Reviewing a nanobody against a Streptomyces helix-turn-helix regulator

A tryptophan, the only one in the target's sequence, sits on a helix at the site this nanobody addresses. The target is a helix-turn-helix transcriptional regulator from Streptomyces, and the sequence may be just one domain of it. The structures and outcomes here are all model predictions, so experiments could show something different.

Target sequence: MRTRPSPPPGLIYIGDTASGPGIASRLGITPGTVRKWRMKGRGPQTFKVGGRVVAREHAVAEYIAAQERA

Starting nanobody: EVQLVESGGGLVQAGGSLRLSCAASGSTSDVNVMRWYRQAPGKQRELVASIYRNGMTEYVDSVKGRFTISRDNAENTLYLQMNSLKPEDTAVYYCWDNRGSDTLRFYWGQGTQVTVSS

Here is the predicted structure of the unmutated complex.
């Protein structure tokens, strides 16, 4: 399916949706890179909801802040 | 070496407008996300606005409808148009960006003072 429904409140998908930028855009990388990082155990915490990879919006922001301090 | 340089700050009366600019010096960039932050005296630095590679934007609630973040893609210059300024907008405003593909790199400007008098 080309168009995705919006994620549950407080969660974001890897890709952009009508409700806002996804994990990839917030990190400034491609969706493929996000998936690669996830497979290697890198990146913000993610989990699945209904078969889709999501992150909490806050967790992505915290990941970025932590990377900036490293 | 990348350096970010803010300009456009100053003293303005409440209700007025300012336009901040942030230019990257040095090499052409692989800039991914650009942001404005601000820090008022005695307060923690707070995110004001973000602009993403795809052109999507986000704002802190206190500035929505008053501030507009934008970028010039050809020059990777970041702007913040600030309208209907209030004394509580008084702060040092910082430009920020992140770059890279597999390794993220982050750059801060030195800041520009915005002072809004009543």
């Amino acid at each position: 399916m080309r168009t995705r429904p919006s994620p549950p409140p407080g969660l974001i998908y890897i890709g952009d949706t009508a409700s806002g930028p996804g994990i990839a855009s917030r990190l400034g990388i491609t969706p493929g890179t996000v998936r690669k990082w996830r497979m290697k155990g890198r990146g913000p915490q993610t989990f699945k909801v209904g078969g889709r990879v999501v992150a909490r919006e806050h967790a992505v922001a915290e990941y970025i802040a932590a990377q900036e301090r490293a | 070496e990348v350096q970010l340089v803010e300009s456009g700050g100053g003293l303005v009366q409440a209700g007025g407008s300012l336009r901040l600019s942030c230019a990257a010096s040095g090499s052409t960039s692989d800039v991914n996300v650009m942001r404005w932050y601000r820090q008022a005296p005695g307060k923690q630095r707070e995110l004001v606005a973000s602009i993403y590679r795809n052109g999507m934007t986000e704002y802190v609630d206190s500035v929505k409808g008053r501030f507009t973040i934008s970028r010039d893609n050809a020059e990777n210059t970041l702007y913040l148009q600030m309208n209907s300024l209030k004394p509580e907008d008084t702060a040092v405003y910082y430009c920020w960006d992140n770059r890279g593909s597999d390794t993220l790199r982050f750059y801060w400007g030195q800041g520009t003072q915005v002072t809004v008098s009543s």

Numbering runs sequentially along each chain and follows no antibody scheme. At the start, the binder's CDR2 covers one part of the site: Y52 lies against target P21, S25 and R26, N54 hydrogen bonds to target D16, and M56 rests on target D16, G20 and P21. CDR3 covers another, with L104 on the target's tryptophan, W37, and F106 on target Q67 and E68. In CDR1, N32 meets target G28. Every substitution is made in the binder, and each mutant is built on the running best and compared with it.

After G to L at position 100 and D to G at position 102, the binder is predicted to bind more loosely. In the starting CDR3, G100 grazes target G28 and the backbone of D102 hydrogen bonds to target R42. The mutant cannot be placed reliably. Leucine may crowd the loop, or the new glycine may slacken it, but the pair does not separate these effects.

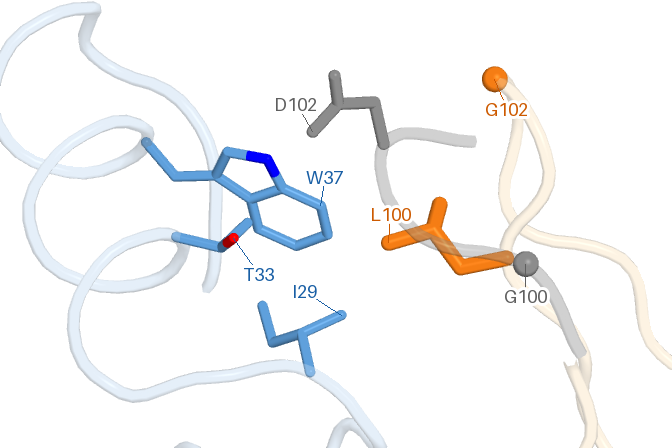
G100L and D102G, laid onto the earlier pose near target I29, T33 and W37, with old side chains gray, new ones orange and target residues blue. In every panel, a dashed line is a polar contact in that particular model; the text follows the consensus of the predictions, so the two can differ.

In this model, Y to I at position 52 appears to leave the binder far worse at binding the target. The CDR2 tyrosine spans target P21, S25 and R26, and with isoleucine no trustworthy complex emerges. Flat rings sit well against proline and arginine, and a shorter, branched side chain probably cannot cover the same surface.

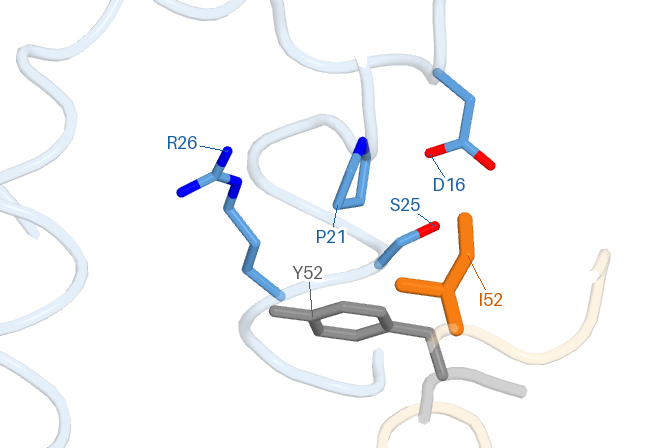
Y52I with target D16, P21, S25 and R26.

In the event of R to S at position 53, affinity for the target is expected to increase greatly. Neither side chain at this CDR2 position keeps a lasting contact with the target, so the effect looks indirect. Binder V31 now rests on target G28 and I29, and binder V33 on target R26. Meanwhile binder N32 gives up its hydrogen bond and packing at target G28, and binder W96 stops packing against target E68. Removing a long, charged side chain may let the loops settle differently. This mutant becomes the running best.

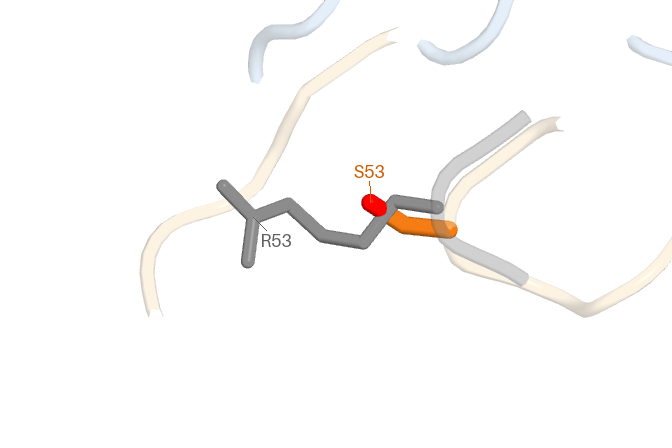
R53S, with no target residue near enough to draw.

If I had to sum up the predicted effect of L to F at position 104 with F to L at position 106, it would be much worse. In the running best, CDR3's L104 nestles among target L27, W37, Y63 and Q67, and phenylalanine there trades L27 for I64. At 106, the smaller leucine keeps target E68 but loses I64 and Q67. The hydrogen bond to E68 from binder W108 goes, while one from binder Y37 appears. The exchange preserves overall composition, so this surface seems to care about shape, though neither substitution can be blamed alone.

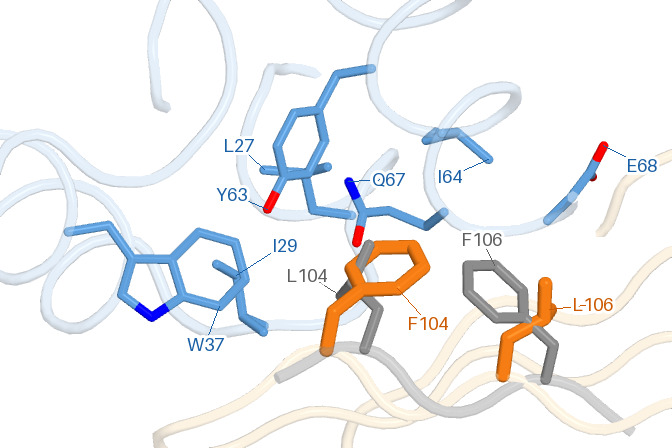
L104F and F106L with target L27, W37, Y63, I64, Q67 and E68.

With V to P at position 31, the mutant's predicted grip on the target is far looser than before. The CDR1 valine lies against target G28 and I29, whereas the proline version finds no dependable placement. Proline restricts the backbone and removes an amide hydrogen, which may distort this loop.

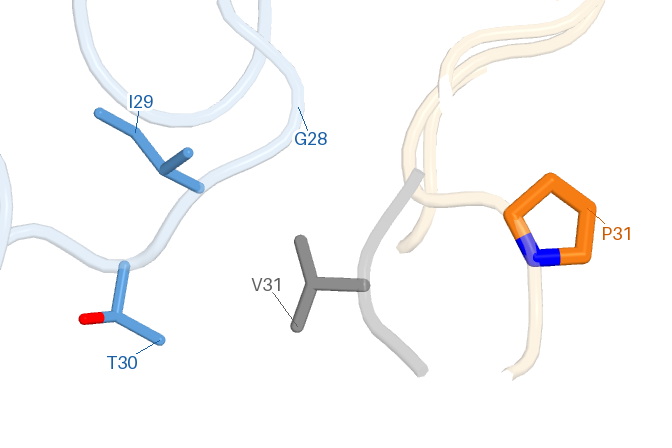
V31P laid onto the earlier pose, with target G28, I29 and T30.

Judged against the running best, the mutant with Y to P at position 52 and L to G at position 104 has a much looser predicted hold. It removes both the ring over target P21, S25 and R26 and the side chain among target L27, W37, Y63 and Q67. Its position on the target is unresolved, and either loss could be responsible.

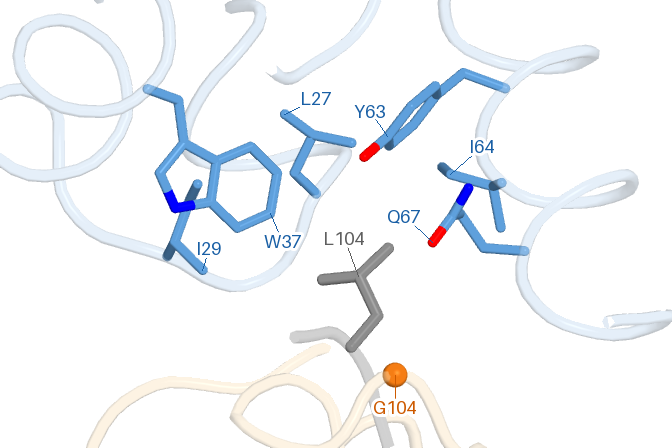
L104G laid onto the earlier pose, with target L27, W37, Y63 and Q67.

After N to D at position 32, the binder is expected to bind as before. This CDR1 residue has only brushed target G28 since S53 came in, and aspartate does the same. A similar shape at so marginal a contact apparently makes little difference, even with a charge. N32 stays.

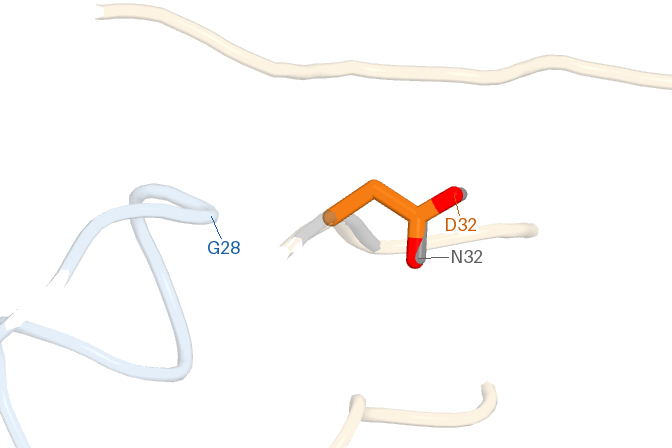
N32D beside target G28.

In this model, L to V at position 104 appears to leave the binder much poorer at binding. Leucine reaches target L27, W37, Y63 and Q67, while the valine mutant has no credible docked structure. Valine is also hydrophobic, but it is a carbon shorter and branches next to the backbone, so it probably cannot fill the same space.

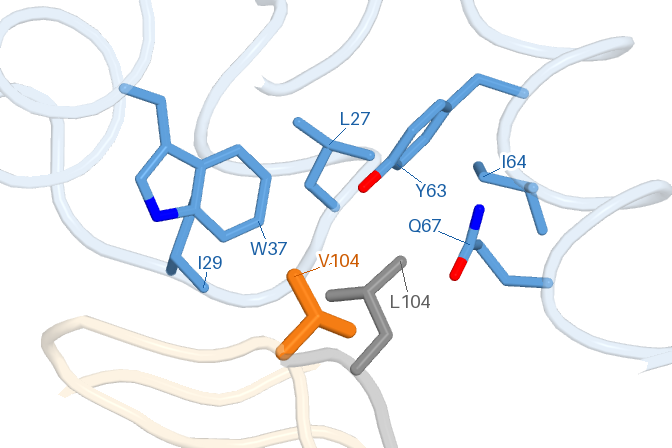
L104V with target L27, W37, Y63, I64 and Q67.

With Y to P at position 52 on its own, computed affinity falls sharply. The ring that covers target P21, S25 and R26 is gone, and the model cannot settle on a complex. This substitution is therefore damaging even with L104 intact, plausibly through lost surface and a constrained CDR2 backbone.

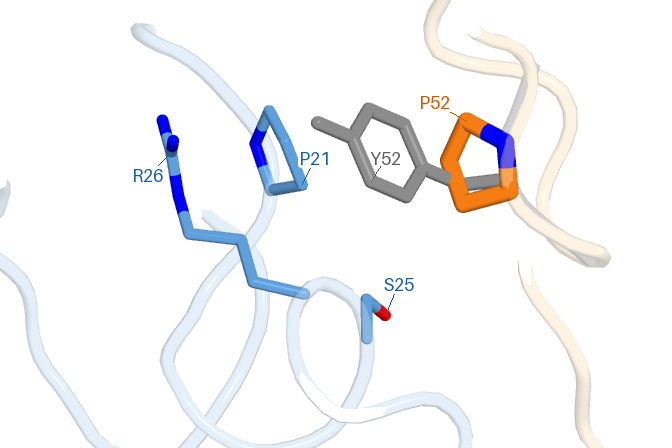
Y52P laid onto the earlier pose, with target P21, S25 and R26.

Summed up in a word, the prediction for V to F at position 31 with R to S at position 99 is neutral. The phenylalanine rests on target T30 in place of G28 and I29, and serine drops the faint touch that CDR3's R99 makes with target G28. Binder V33 leaves target R26, and the backbone of binder S101 loses its hydrogen bond to target W37. The new packing may offset these losses, or they may matter little. Neither substitution is kept.

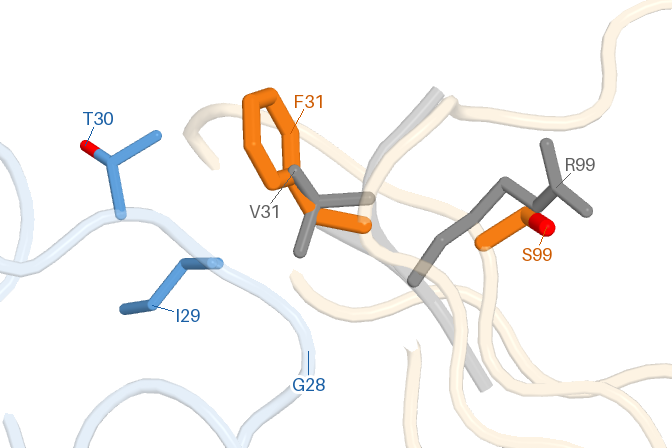
V31F and R99S with target G28, I29 and T30.

With V to T at position 31 and Y to N at position 52, the modelled grip is far looser than before. Polar side chains replace the valine on target G28 and I29 and the ring on target P21, S25 and R26, and no reliable arrangement results. Earlier results at position 52 suggest that losing tyrosine could suffice, leaving threonine's effect unknown.

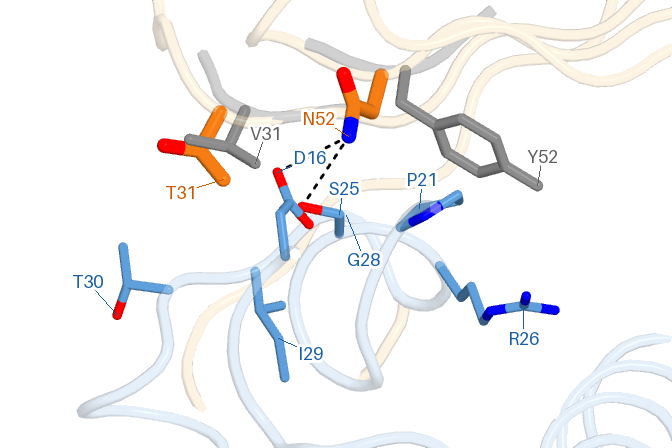
V31T and Y52N with target P21, S25, R26, G28 and I29.

Judged against the running best, the mutant with R to K at position 35 has a predicted hold that is neither firmer nor looser. Neither residue at this CDR1 position engages the target consistently, and the positive charge is preserved. Binder V33 again slips off target R26, suggesting that this contact is dispensable. R35 stays.

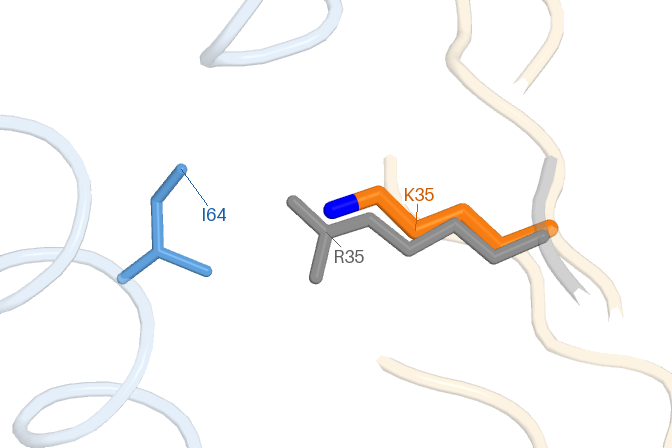
R35K near target I64.

After S to G at position 101, the binder is predicted to bind about as well as before. The CDR3 serine hydrogen bonds to target W37 through its backbone, whereas glycine only skims target I29, T33 and W37. That bond seems to contribute little on balance. S101 stays.

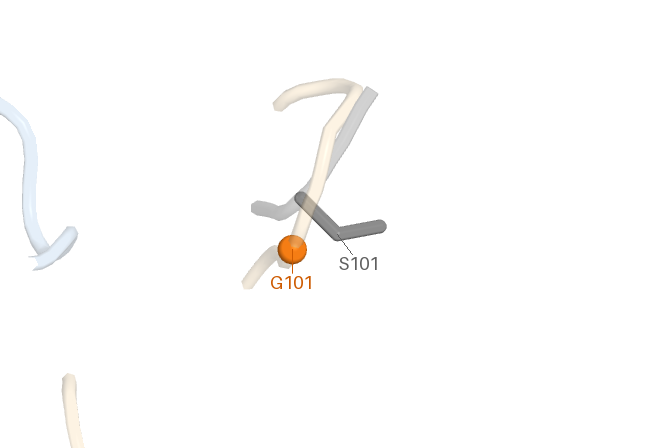
S101G, shown without target residues because none is close enough.

In this model, N to R at position 54 appears to leave the binder better at binding the target. The CDR2 asparagine's hydrogen bond to target D16 becomes a salt bridge. Arginine's long, positively charged side chain suits an acidic loop residue, and the added attraction is the likely source of the gain. R54 joins S53 in the running best.

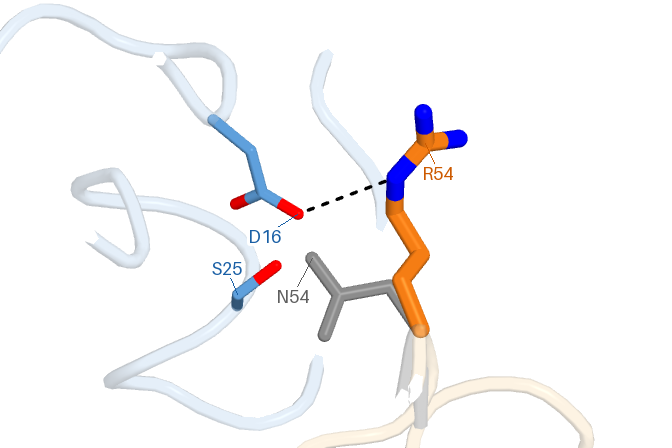
N54R with target D16 and S25.

In the event of G to I at position 100, affinity is expected to decrease steeply. Glycine lies in glancing contact with target G28 and I29, and the isoleucine mutant cannot be positioned with any certainty. Together with the earlier mutant carrying leucine here, this suggests that CDR3 needs either the clearance or the backbone freedom of glycine.

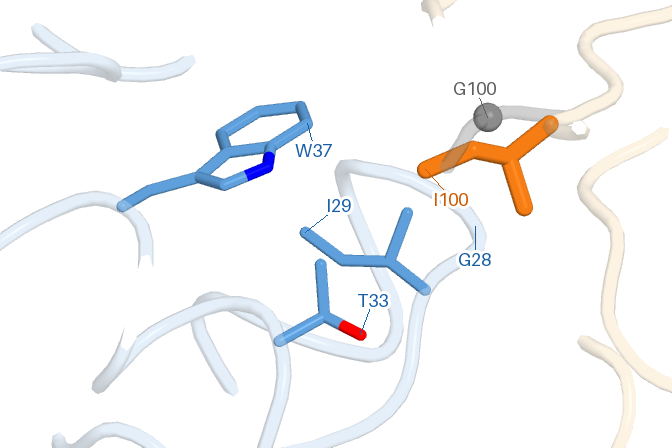
G100I with target G28, I29, T33 and W37.

My summary of the prediction for Y to R at position 52 with R to V at position 99 is much worse. Tyrosine's cover of target P21, S25 and R26 and arginine's light touch on target G28 give way to an unresolved complex. A positive charge beside target R26 may be unwelcome, but loss of the ring alone would fit the other mutants at 52. Valine's share is unclear.

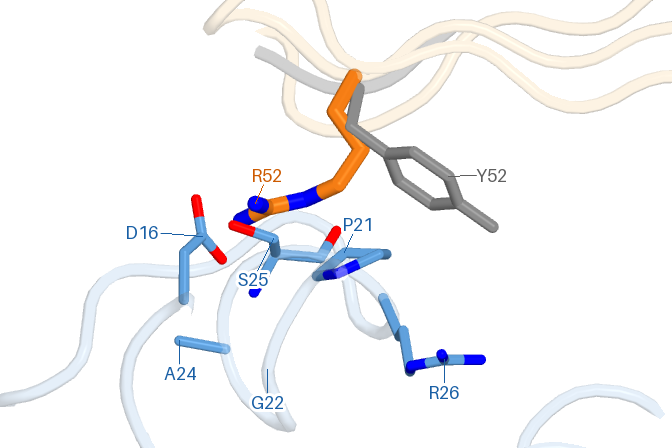
Y52R laid onto the earlier pose, with target D16, P21, S25 and R26.

With M to L at position 34 and N to L at position 98, the predicted grip is tighter than before. Position 34, in CDR1, has no persistent target contact either way. In CDR3, N98 only grazes target R26, L27 and G28, whereas leucine sits against the hydrophobic side chains of target L27 and I64. The gain comes despite binder V31 leaving target G28 and binder E58 losing its salt bridge to target R26. The new packing is a plausible cause, but neither substitution is tested alone. Both enter the running best.

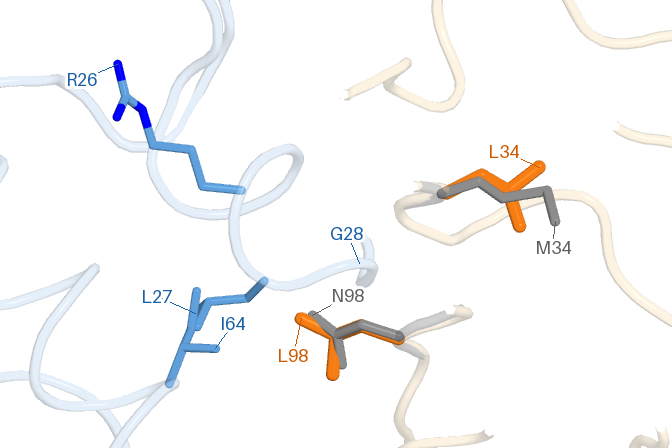
M34L and N98L with target R26, L27, G28 and I64.

Judged against the running best, the mutant with L to W at position 98 and D to Y at position 102 has a far looser predicted hold. Tryptophan keeps target L27 and hydrogen bonds to its backbone, but meets Q67 in place of I64. Tyrosine loses the aspartate's slight contact with target W37 and R42. Binder L104 also comes off target L27, and binder S101 loses its bond to target W37. The added bulk may push CDR3 out of place, though either substitution could be the cause.

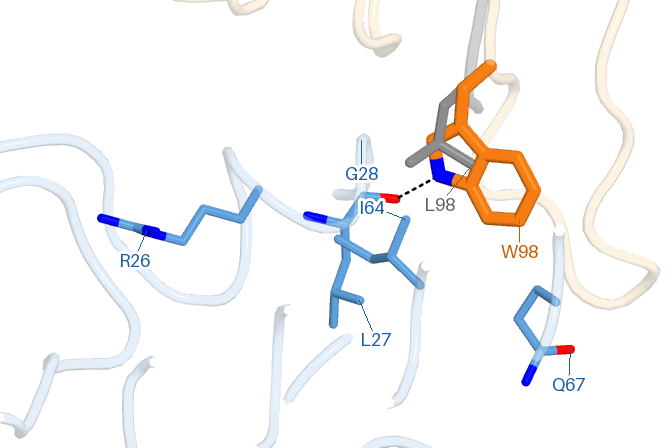
L98W with target R26, L27, G28, I64 and Q67.

The best design overall carries L34, S53, R54 and L98. It is predicted to bind far better than the starting nanobody, and its interface is modelled with confidence.

Final nanobody: EVQLVESGGGLVQAGGSLRLSCAASGSTSDVNVLRWYRQAPGKQRELVASIYSRGMTEYVDSVKGRFTISRDNAENTLYLQMNSLKPEDTAVYYCWDLRGSDTLRFYWGQGTQVTVSS

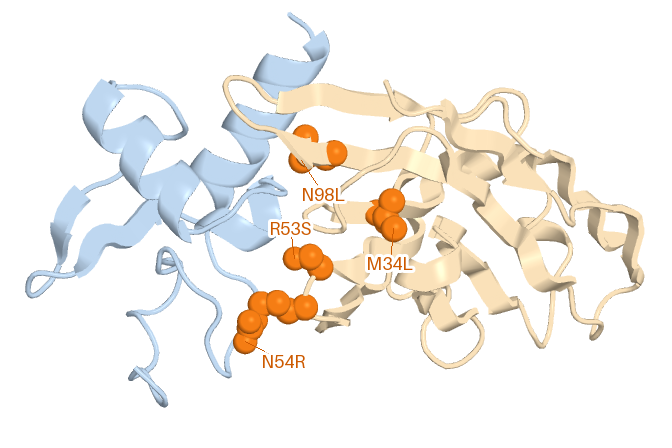
The whole final complex, with the target pale blue, the binder pale orange and side chains that differ from the start as orange spheres.

Against this target, the predictions favor a binder that covers two patches. On the first, CDR2 should keep tyrosine at 52 over target P21, S25 and R26, with arginine at 54 for target D16 and the small serine at 53. On the second, they favor leucine at 104 among target L27, W37, Y63 and Q67, and leucine at 98, tested only alongside L34, against target L27 and I64. Binder F106 completes this patch over target I64, Q67 and E68, while binder W96 and W108 hydrogen bond to E68, although none of these is varied alone.

The modest substitutions tried at binder positions 32, 35 and 101 make little predicted difference. The predictions argue against replacing Y52, shortening L104, putting proline at 31 or adding a bulky side chain at 100. They also disfavor exchanging the residues at 104 and 106, and pairing large aromatics at 98 and 102.